The target is a rubrerythrin diiron-binding domain-containing protein from an unclassified Chloroflexota bacterium, or possibly one domain of it.

Target sequence: MNEGIDFALSVLRQAMGSELEGRALYLQAIERTEDELGQRMFRSLAQDEEEHLQILQVEYGAITGTGQWLDLEAAQKEELDPSLHLFPQEEEAIERLIPEDASDLDALEIAMDFERRGYRLYEKAATETSDPTAQAIFRFLVEEESRHFALLDNARDYLANQGIWYFDDLEKPFFEG

The design started as a 66-residue minibinder: SREFFERYIRELREEYGDDPEFQEIVQAYFDAMEELGPDAPEAEIRKAQIKFSTLFFFFLLRKESQ

Structure prediction before any mutation:
């Protein structure tokens, strides 16, 4: 029982750290992207990382408070204290992940590599936990990382081959299916 | 529950109890619980616990980056 809780908390800390780094990475990408459509894409990804971090914060609290995972739907509905949204300060302390002189293609490649690492983290977490609620949470995050990678890969292809940014705000509905 | 969470805090004190920053995080939690009182709604208790856990997570990040 205590060892299962220690495992859950360790995995959740790794996940929270990954999501925080992801948000910082996308905010740094916005800072060096001049194209408005590229900025909107990175902003959308940063917002997704913040939502994932909030889900994980709730789950961490559930494990420490009751020793049990909370359903994904319940965790998505939990309202966090606004004071816990200090991400800009913590993200400024995070090492710069995208060099200031990076090209748009460099930034996309760095982001894709980050999303691939996140996918592996969550896939491993889903296979190593036996709790069905935890499995559902990590499988959701696996699907989110896959969607993020696909968006970045598509944007990279357009930029590399046609010299234009591509981002369709409606891609989220397509990928939700 | 309060008892489960407070046992968790006691375990953390064994490793971090001498750190002044950690002491402040713990104090803030107990101050909040005192203000809420013994009959506080479960939702308010959960909020205080999430706040502690989030602040502790950031504390750990700062220690690991050192």
């Amino acid at each position: 029982m205590n060892e299962g809780i220690d495992f859950a908390l360790s995995v959740l800390r790794q996940a929270m750290g990954s999501e925080l780094e992801g948000r910082a990475l996308y905010l740094q990408a916005i800072e060096r992207t001049e194209d408005e459509l590229g900025q909107r894409m990175f902003r959308s990804l940063a917002q997704d990382e913040e939502e994932h971090l909030q889900i994980l914060q709730v789950e961490y609290g559930a494990i420490t408070g009751t020793g049990q995972w909370l359903d994904l739907e319940a965790a998505q509905k939990e309202e966090l204290d606004p004071s816990l949204h200090l991400f800009p300060q913590e993200e400024e302390a995070i090492e710069r992940l995208i060099p200031e002189d990076a090209s748009d293609l460099d930034a996309l490649e760095i982001a894709m590599d980050f999303e691939r690492r996140g996918y592996r983290l969550y896939e491993k977490a889903a296979t190593e936990t036996s709790d069905p609620t935890a499995q559902a949470i990590f499988r959701f995050l696996v699907e989110e990382e896959s969607r993020h990678f696909a968006l970045l890969d598509n944007a990279r292809d357009y930029l590399a081959n046609q010299g234009i940014w591509y981002f369709d705000d409606l891609e989220k509905p397509f990928f939700e299916g | 529950s309060r008892e489960f969470f407070e046992r968790y805090i006691r375990e953390l004190r064994e490793e971090y109890g001498d750190d002044p920053e950690f002491q402040e995080i713990v104090q803030a939690y107990f101050d909040a619980m005192e203000e809420l009182g013994p009959d506080a709604p479960e939702a308010e208790i959960r909020k205080a616990q999430i706040k502690f856990s989030t602040l502790f997570f950031f504390f750990l990040l700062r220690k690991e980056s050192q």

The site comprised the target's N-terminal helix, the helical stretch from Q57 to T66, and a largely looped segment from E78 onward. The binder met it mainly through its first and third helices. All structures and binding outcomes here were computed, and none was measured.

The first variant carried K51R, in binder helix 3, where the lysine rested against target L84. As a result of the mutation, predicted affinity held about level, and K51 was kept. The arginine retained L84 and added a salt bridge to D81 and a hydrogen bond to S83, perhaps too exposed to water to matter.

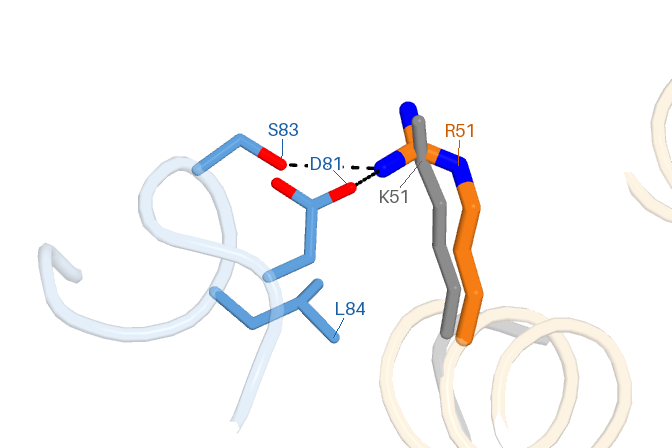
K51R beside target D81, S83 and L84, with the old side chain gray, the new one orange and target residues blue. Dashes in these pictures mark polar contacts in a single prediction; some don't hold up in repeat predictions, and the text doesn't count them.

I50Y and T54N came together in helix 3. I50 had touched target L80, while T54 hydrogen-bonded to Q57 and leaned on L84. By the model's reckoning, this variant was a stronger binder, and it became the running best. Y50 spanned G61, L80 and L84, while N54 kept Q57, hydrogen-bonded to the L84 backbone and touched L86. Elsewhere, binder K47 gained a salt bridge to D81, and binder S53 lost its hydrogen bond to T64. Broader packing and the backbone bond may both have helped.

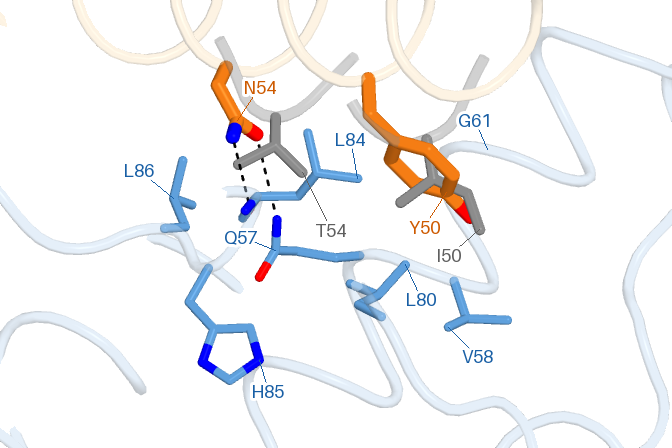
I50Y and T54N with target Q57, G61, L80, L84 and L86.

F56W and F58V replaced two helix 3 phenylalanines. F56 only grazed target R13 and Y60, whereas F58 lay against L20, L86 and P88. The variant was predicted to be a far weaker binder than the running best. W56 remained peripheral, and V58 traded its hydrophobic partners for E90. Valine was probably too short, although the tryptophan may have contributed.

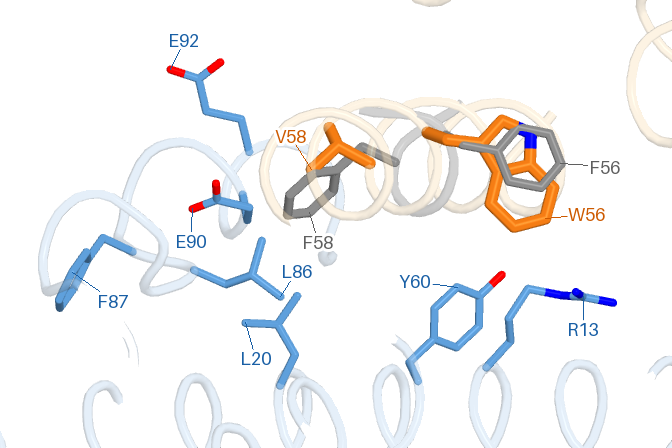
F56W and F58V with target R13, L20, Y60, L86 and E90.

In helix 1, F5H and Y8Q altered a phenylalanine touching target T64 and a tyrosine that contacted M1, L9 and T64 and hydrogen-bonded to Y60. With these mutations, modelled binding was greatly diminished. No reliable bound arrangement emerged, suggesting that this patch needed at least one of the original rings.

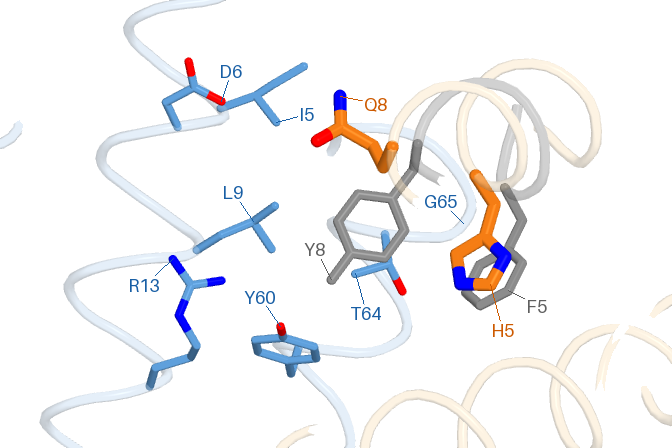
F5H and Y8Q near target L9, Y60 and T64.

K47L was paired with F57Y. Binder K47 had engaged target D81 and L84, and F57 sat among R13, M16, G17, L20 and L86. Against the target, the variant performed far worse in prediction than the running best. It could not be placed with confidence. Leucine could not form the salt bridge and tyrosine added a hydroxyl to a mostly nonpolar patch, but their effects were not separated.

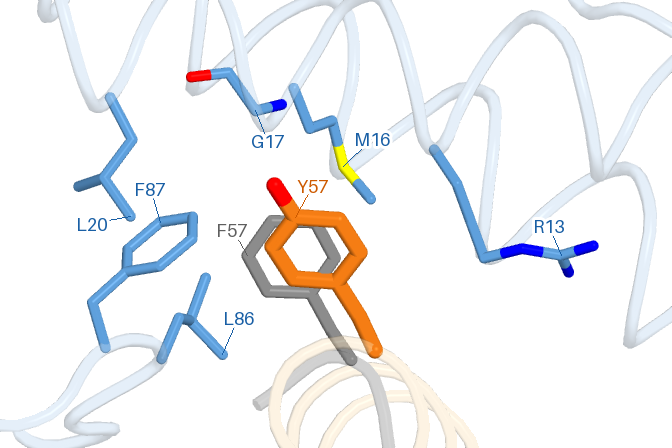
F57Y among target R13, M16, G17, L20 and L86.

F57L changed that same ring, alongside R62W at a binder position without lasting target contact. Predicted affinity fell sharply as a result. L57 kept R13 and M16 and touched Y60, but lost G17, L20 and L86, while W62 found no steady partner. The smaller side chain at 57 was the likelier cause, though it was not tested alone.

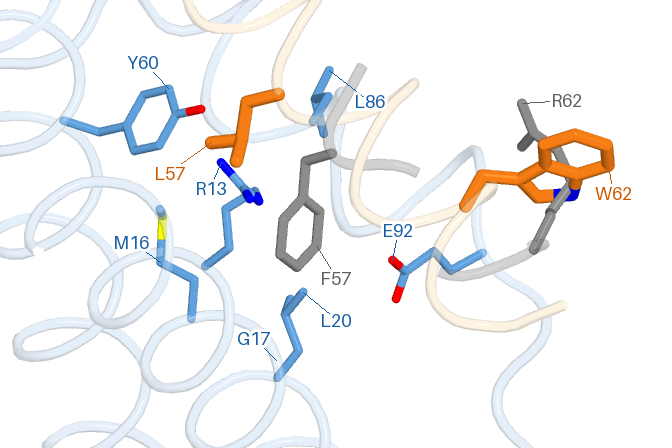
F57L and R62W with target R13, M16, G17, L20, Y60 and L86.

N54I replaced the asparagine bonded to target Q57 and the L84 backbone. The model rated it a far weaker binder than the running best. It yielded no dependable pose, plausibly because an isoleucine side chain can make neither hydrogen bond.

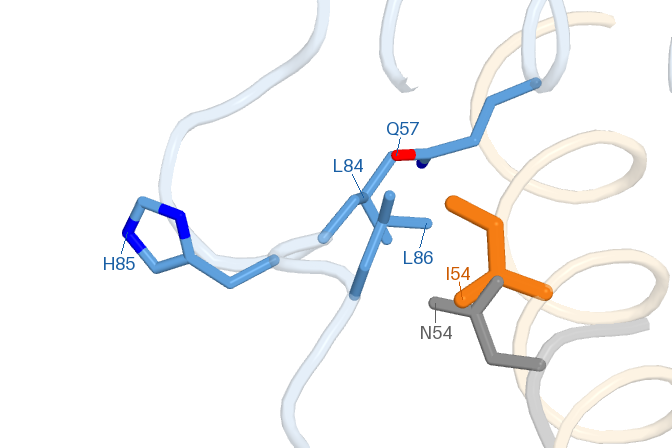
N54I near target Q57, L84 and L86.

F56M altered only the ring that brushed target R13 and Y60. This variant was computed to be much weaker than the running best. The model settled on no convincing complex. Such marginal contacts did not explain the loss, and F56 may instead have supported the binder's own fold.

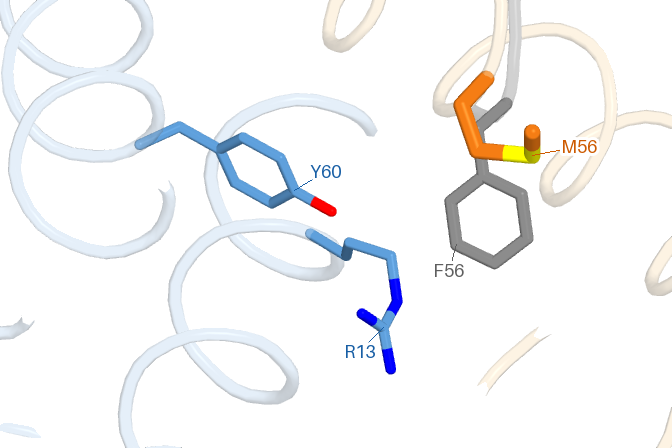
F56M beside target R13 and Y60.

N54L returned to the asparagine that linked target Q57, L84 and L86. In this mutant, predicted binding was strongly diminished. Leucine touched only L84, and binder K47 lost its contact with that residue. Together with N54I, this suggested that hydrophobic bulk could not stand in for hydrogen bonding here.

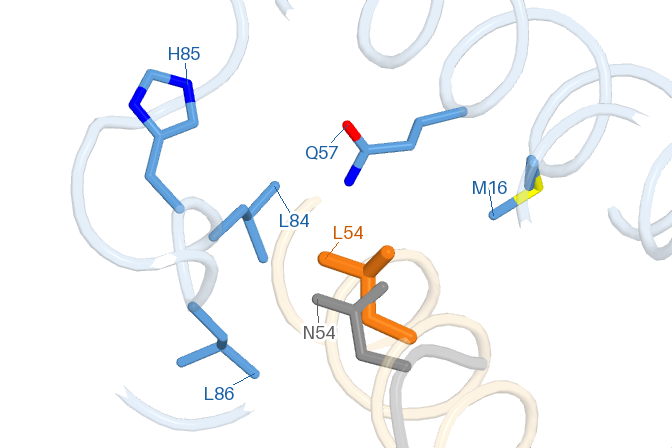
N54L with target M16, Q57, L84 and L86.

E11I and K47Y removed charges from helices 1 and 3. E11 had touched target M1 and hydrogen-bonded to its backbone, while lying near the like-charged D6, and K47 had bridged to D81. The variant's modelled performance was far below that of the running best. No trustworthy pose was found. Losing the salt bridge was a plausible cause, as with K47L, but neither lysine mutation was isolated.

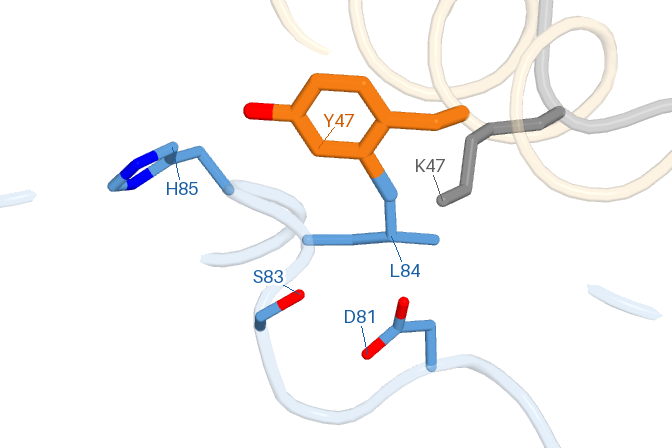
K47Y near target D81, S83 and L84.

F58M changed the ring resting on target L20, L86 and P88. As a result, predicted affinity decreased. Methionine retained only L86, suggesting that a flexible chain covered this surface less well than a flat ring.

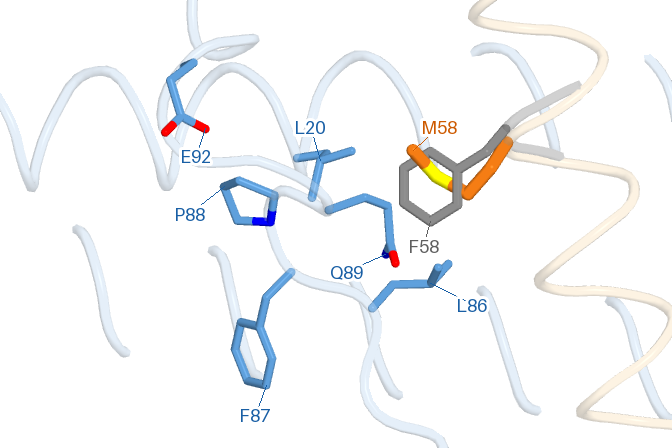
F58M with target L20, L86, F87 and P88.

S1K altered the binder's first residue, whose backbone hydrogen-bonded to that of target G65. By the model's reckoning, the variant was far weaker than the running best. K1 scarcely reached G65, and binder F57 lost contact with R13. Lysine has the same backbone groups, so the loss may have reflected a shift in how the binder sat.

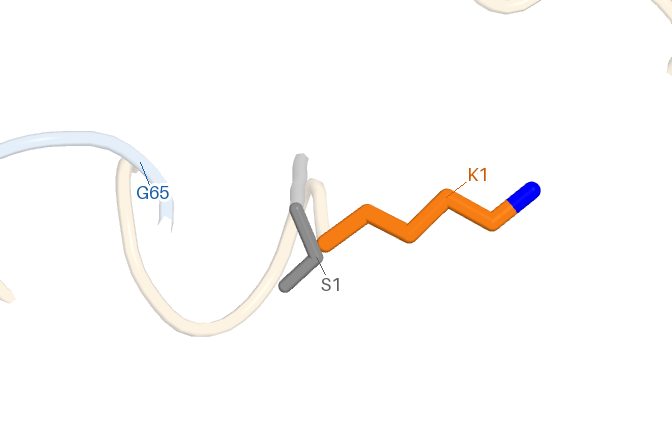
S1K beside target G65.

F58Y added a hydroxyl to the ring facing target L20, L86 and P88. This variant was predicted to be a stronger binder and became the running best. Y58 lay against L86 and F87. Unlike valine and methionine, it preserved the aromatic face, and its polar tip probably suited the loop's exposed backbone.

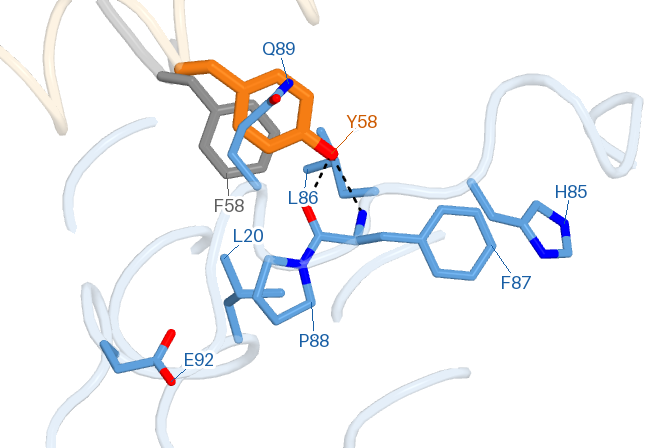
F58Y with target L20, L86, F87, P88 and Q89.

F4L was combined with F57Y. In helix 1, F4 covered target I5 and T64 through G67, while F57 now touched R13, M16, G17 and L86. Computed binding was roughly preserved, and neither mutation was kept. L4 contacted only I5 and T66. Y57 exchanged L86 for Y60 and hydrogen-bonded to the G17 backbone, and binder R62 gained a salt bridge to E91. Gains may have offset losses. Tyrosine's tolerance here pointed toward K47L in the earlier pair, although the background had changed.

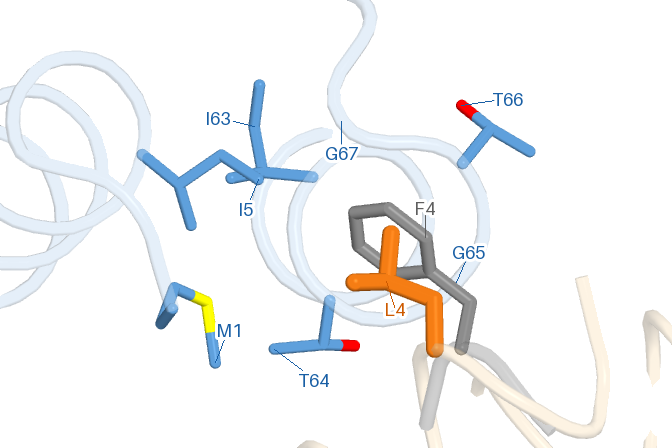
F4L near target I5, T64, G65, T66 and G67.

A43K and S53N both lay in helix 3, where A43 had no persistent target contact and S53 touched Y60. The variant performed better in prediction and took over as the running best. K43 stayed clear of the target, while N53 kept Y60 and restored the hydrogen bond to T64. Binder F4 lost I5, and E11 no longer sat close to D6. Asparagine's longer reach was a likely explanation, though the pair was never split.

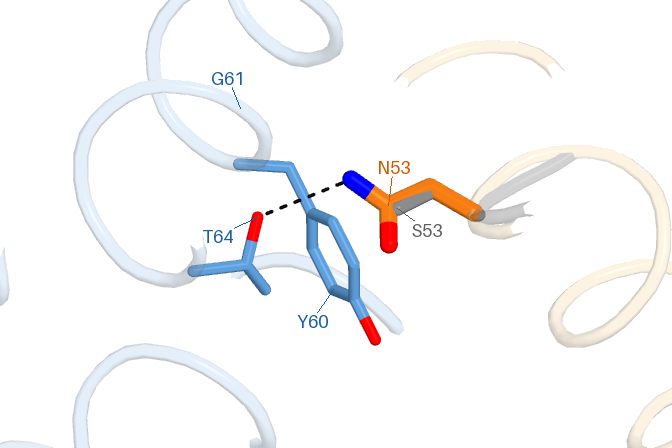
S53N with target Y60, G61 and T64.

E44D shortened a helix 3 side chain that made no regular contact with the target. Predicted affinity held about steady, and E44 stayed. Aspartate kept the charge and likewise found no partner.

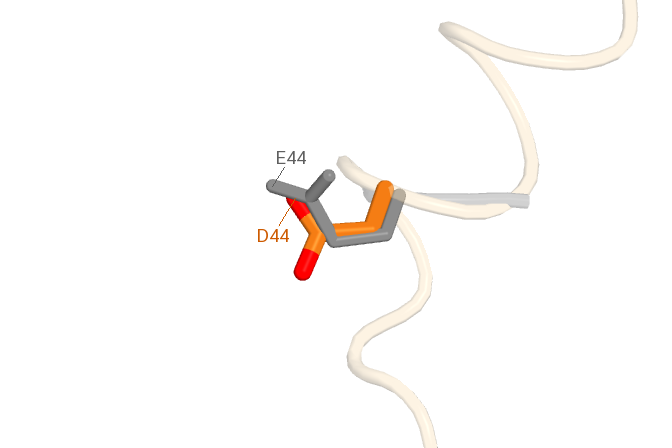
E44D, with no target residue close enough to be drawn.

I45V and K63L changed two more helix 3 residues outside the interface. The model judged this variant about as good as the running best, which was retained. Neither new side chain engaged the target, and binder F4 regained I5 to no evident benefit.

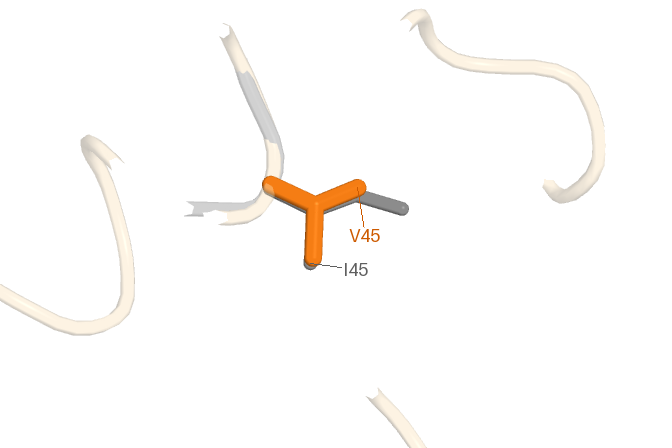
I45V, with no target residue near enough to show.

E34A removed a helix 2 charge that had no stable target partner. The variant was essentially no different from the running best in predicted binding and was not adopted. Alanine also stayed off the interface, and the loss of binder Y58's contact with Q89 apparently mattered little.

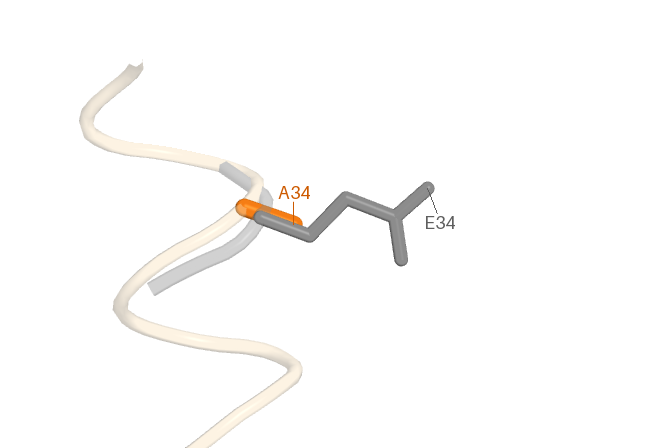
E34A, with no target residue within drawing range.

The best design overall carried A43K, I50Y, S53N, T54N and F58Y. It was predicted to bind far better than the starting design, with a confidently modelled interface.

Final sequence: SREFFERYIRELREEYGDDPEFQEIVQAYFDAMEELGPDAPEKEIRKAQYKFNNLFFYFLLRKESQ

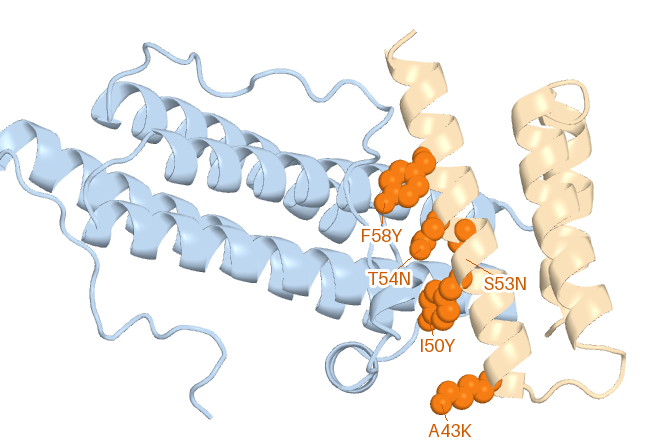
The final complex, with the target pale blue, the binder pale orange and side chains that differ from the start as orange spheres.

The predictions favored aromatic packing interleaved with well-placed hydrogen bonds. In binder helix 3, that meant Y50 over target V58, G61, L80 and L84, a ring at 57 against R13 and M16, and Y58 on the L86 loop, where it hydrogen-bonded to the F87 backbone in the final model. Between them, N53 bonded to T64, and N54 to Q57 and the L84 backbone. Binder R46 and K47 supplied positive charge for target E78 and D81, while F4, F5 and Y8 in helix 1 covered the surface around T64.

The predictions argued against aliphatic residues at binder position 54, nonaromatic ones at 58, and the mutations S1K and F56M. On evidence from paired mutations only, they also discouraged removing the charge at 47, shrinking 57, or making 5 and 8 more polar together. Extra polar contacts at 51 and the changes tried at 34, 44, 45 and 63 offered no predicted gain.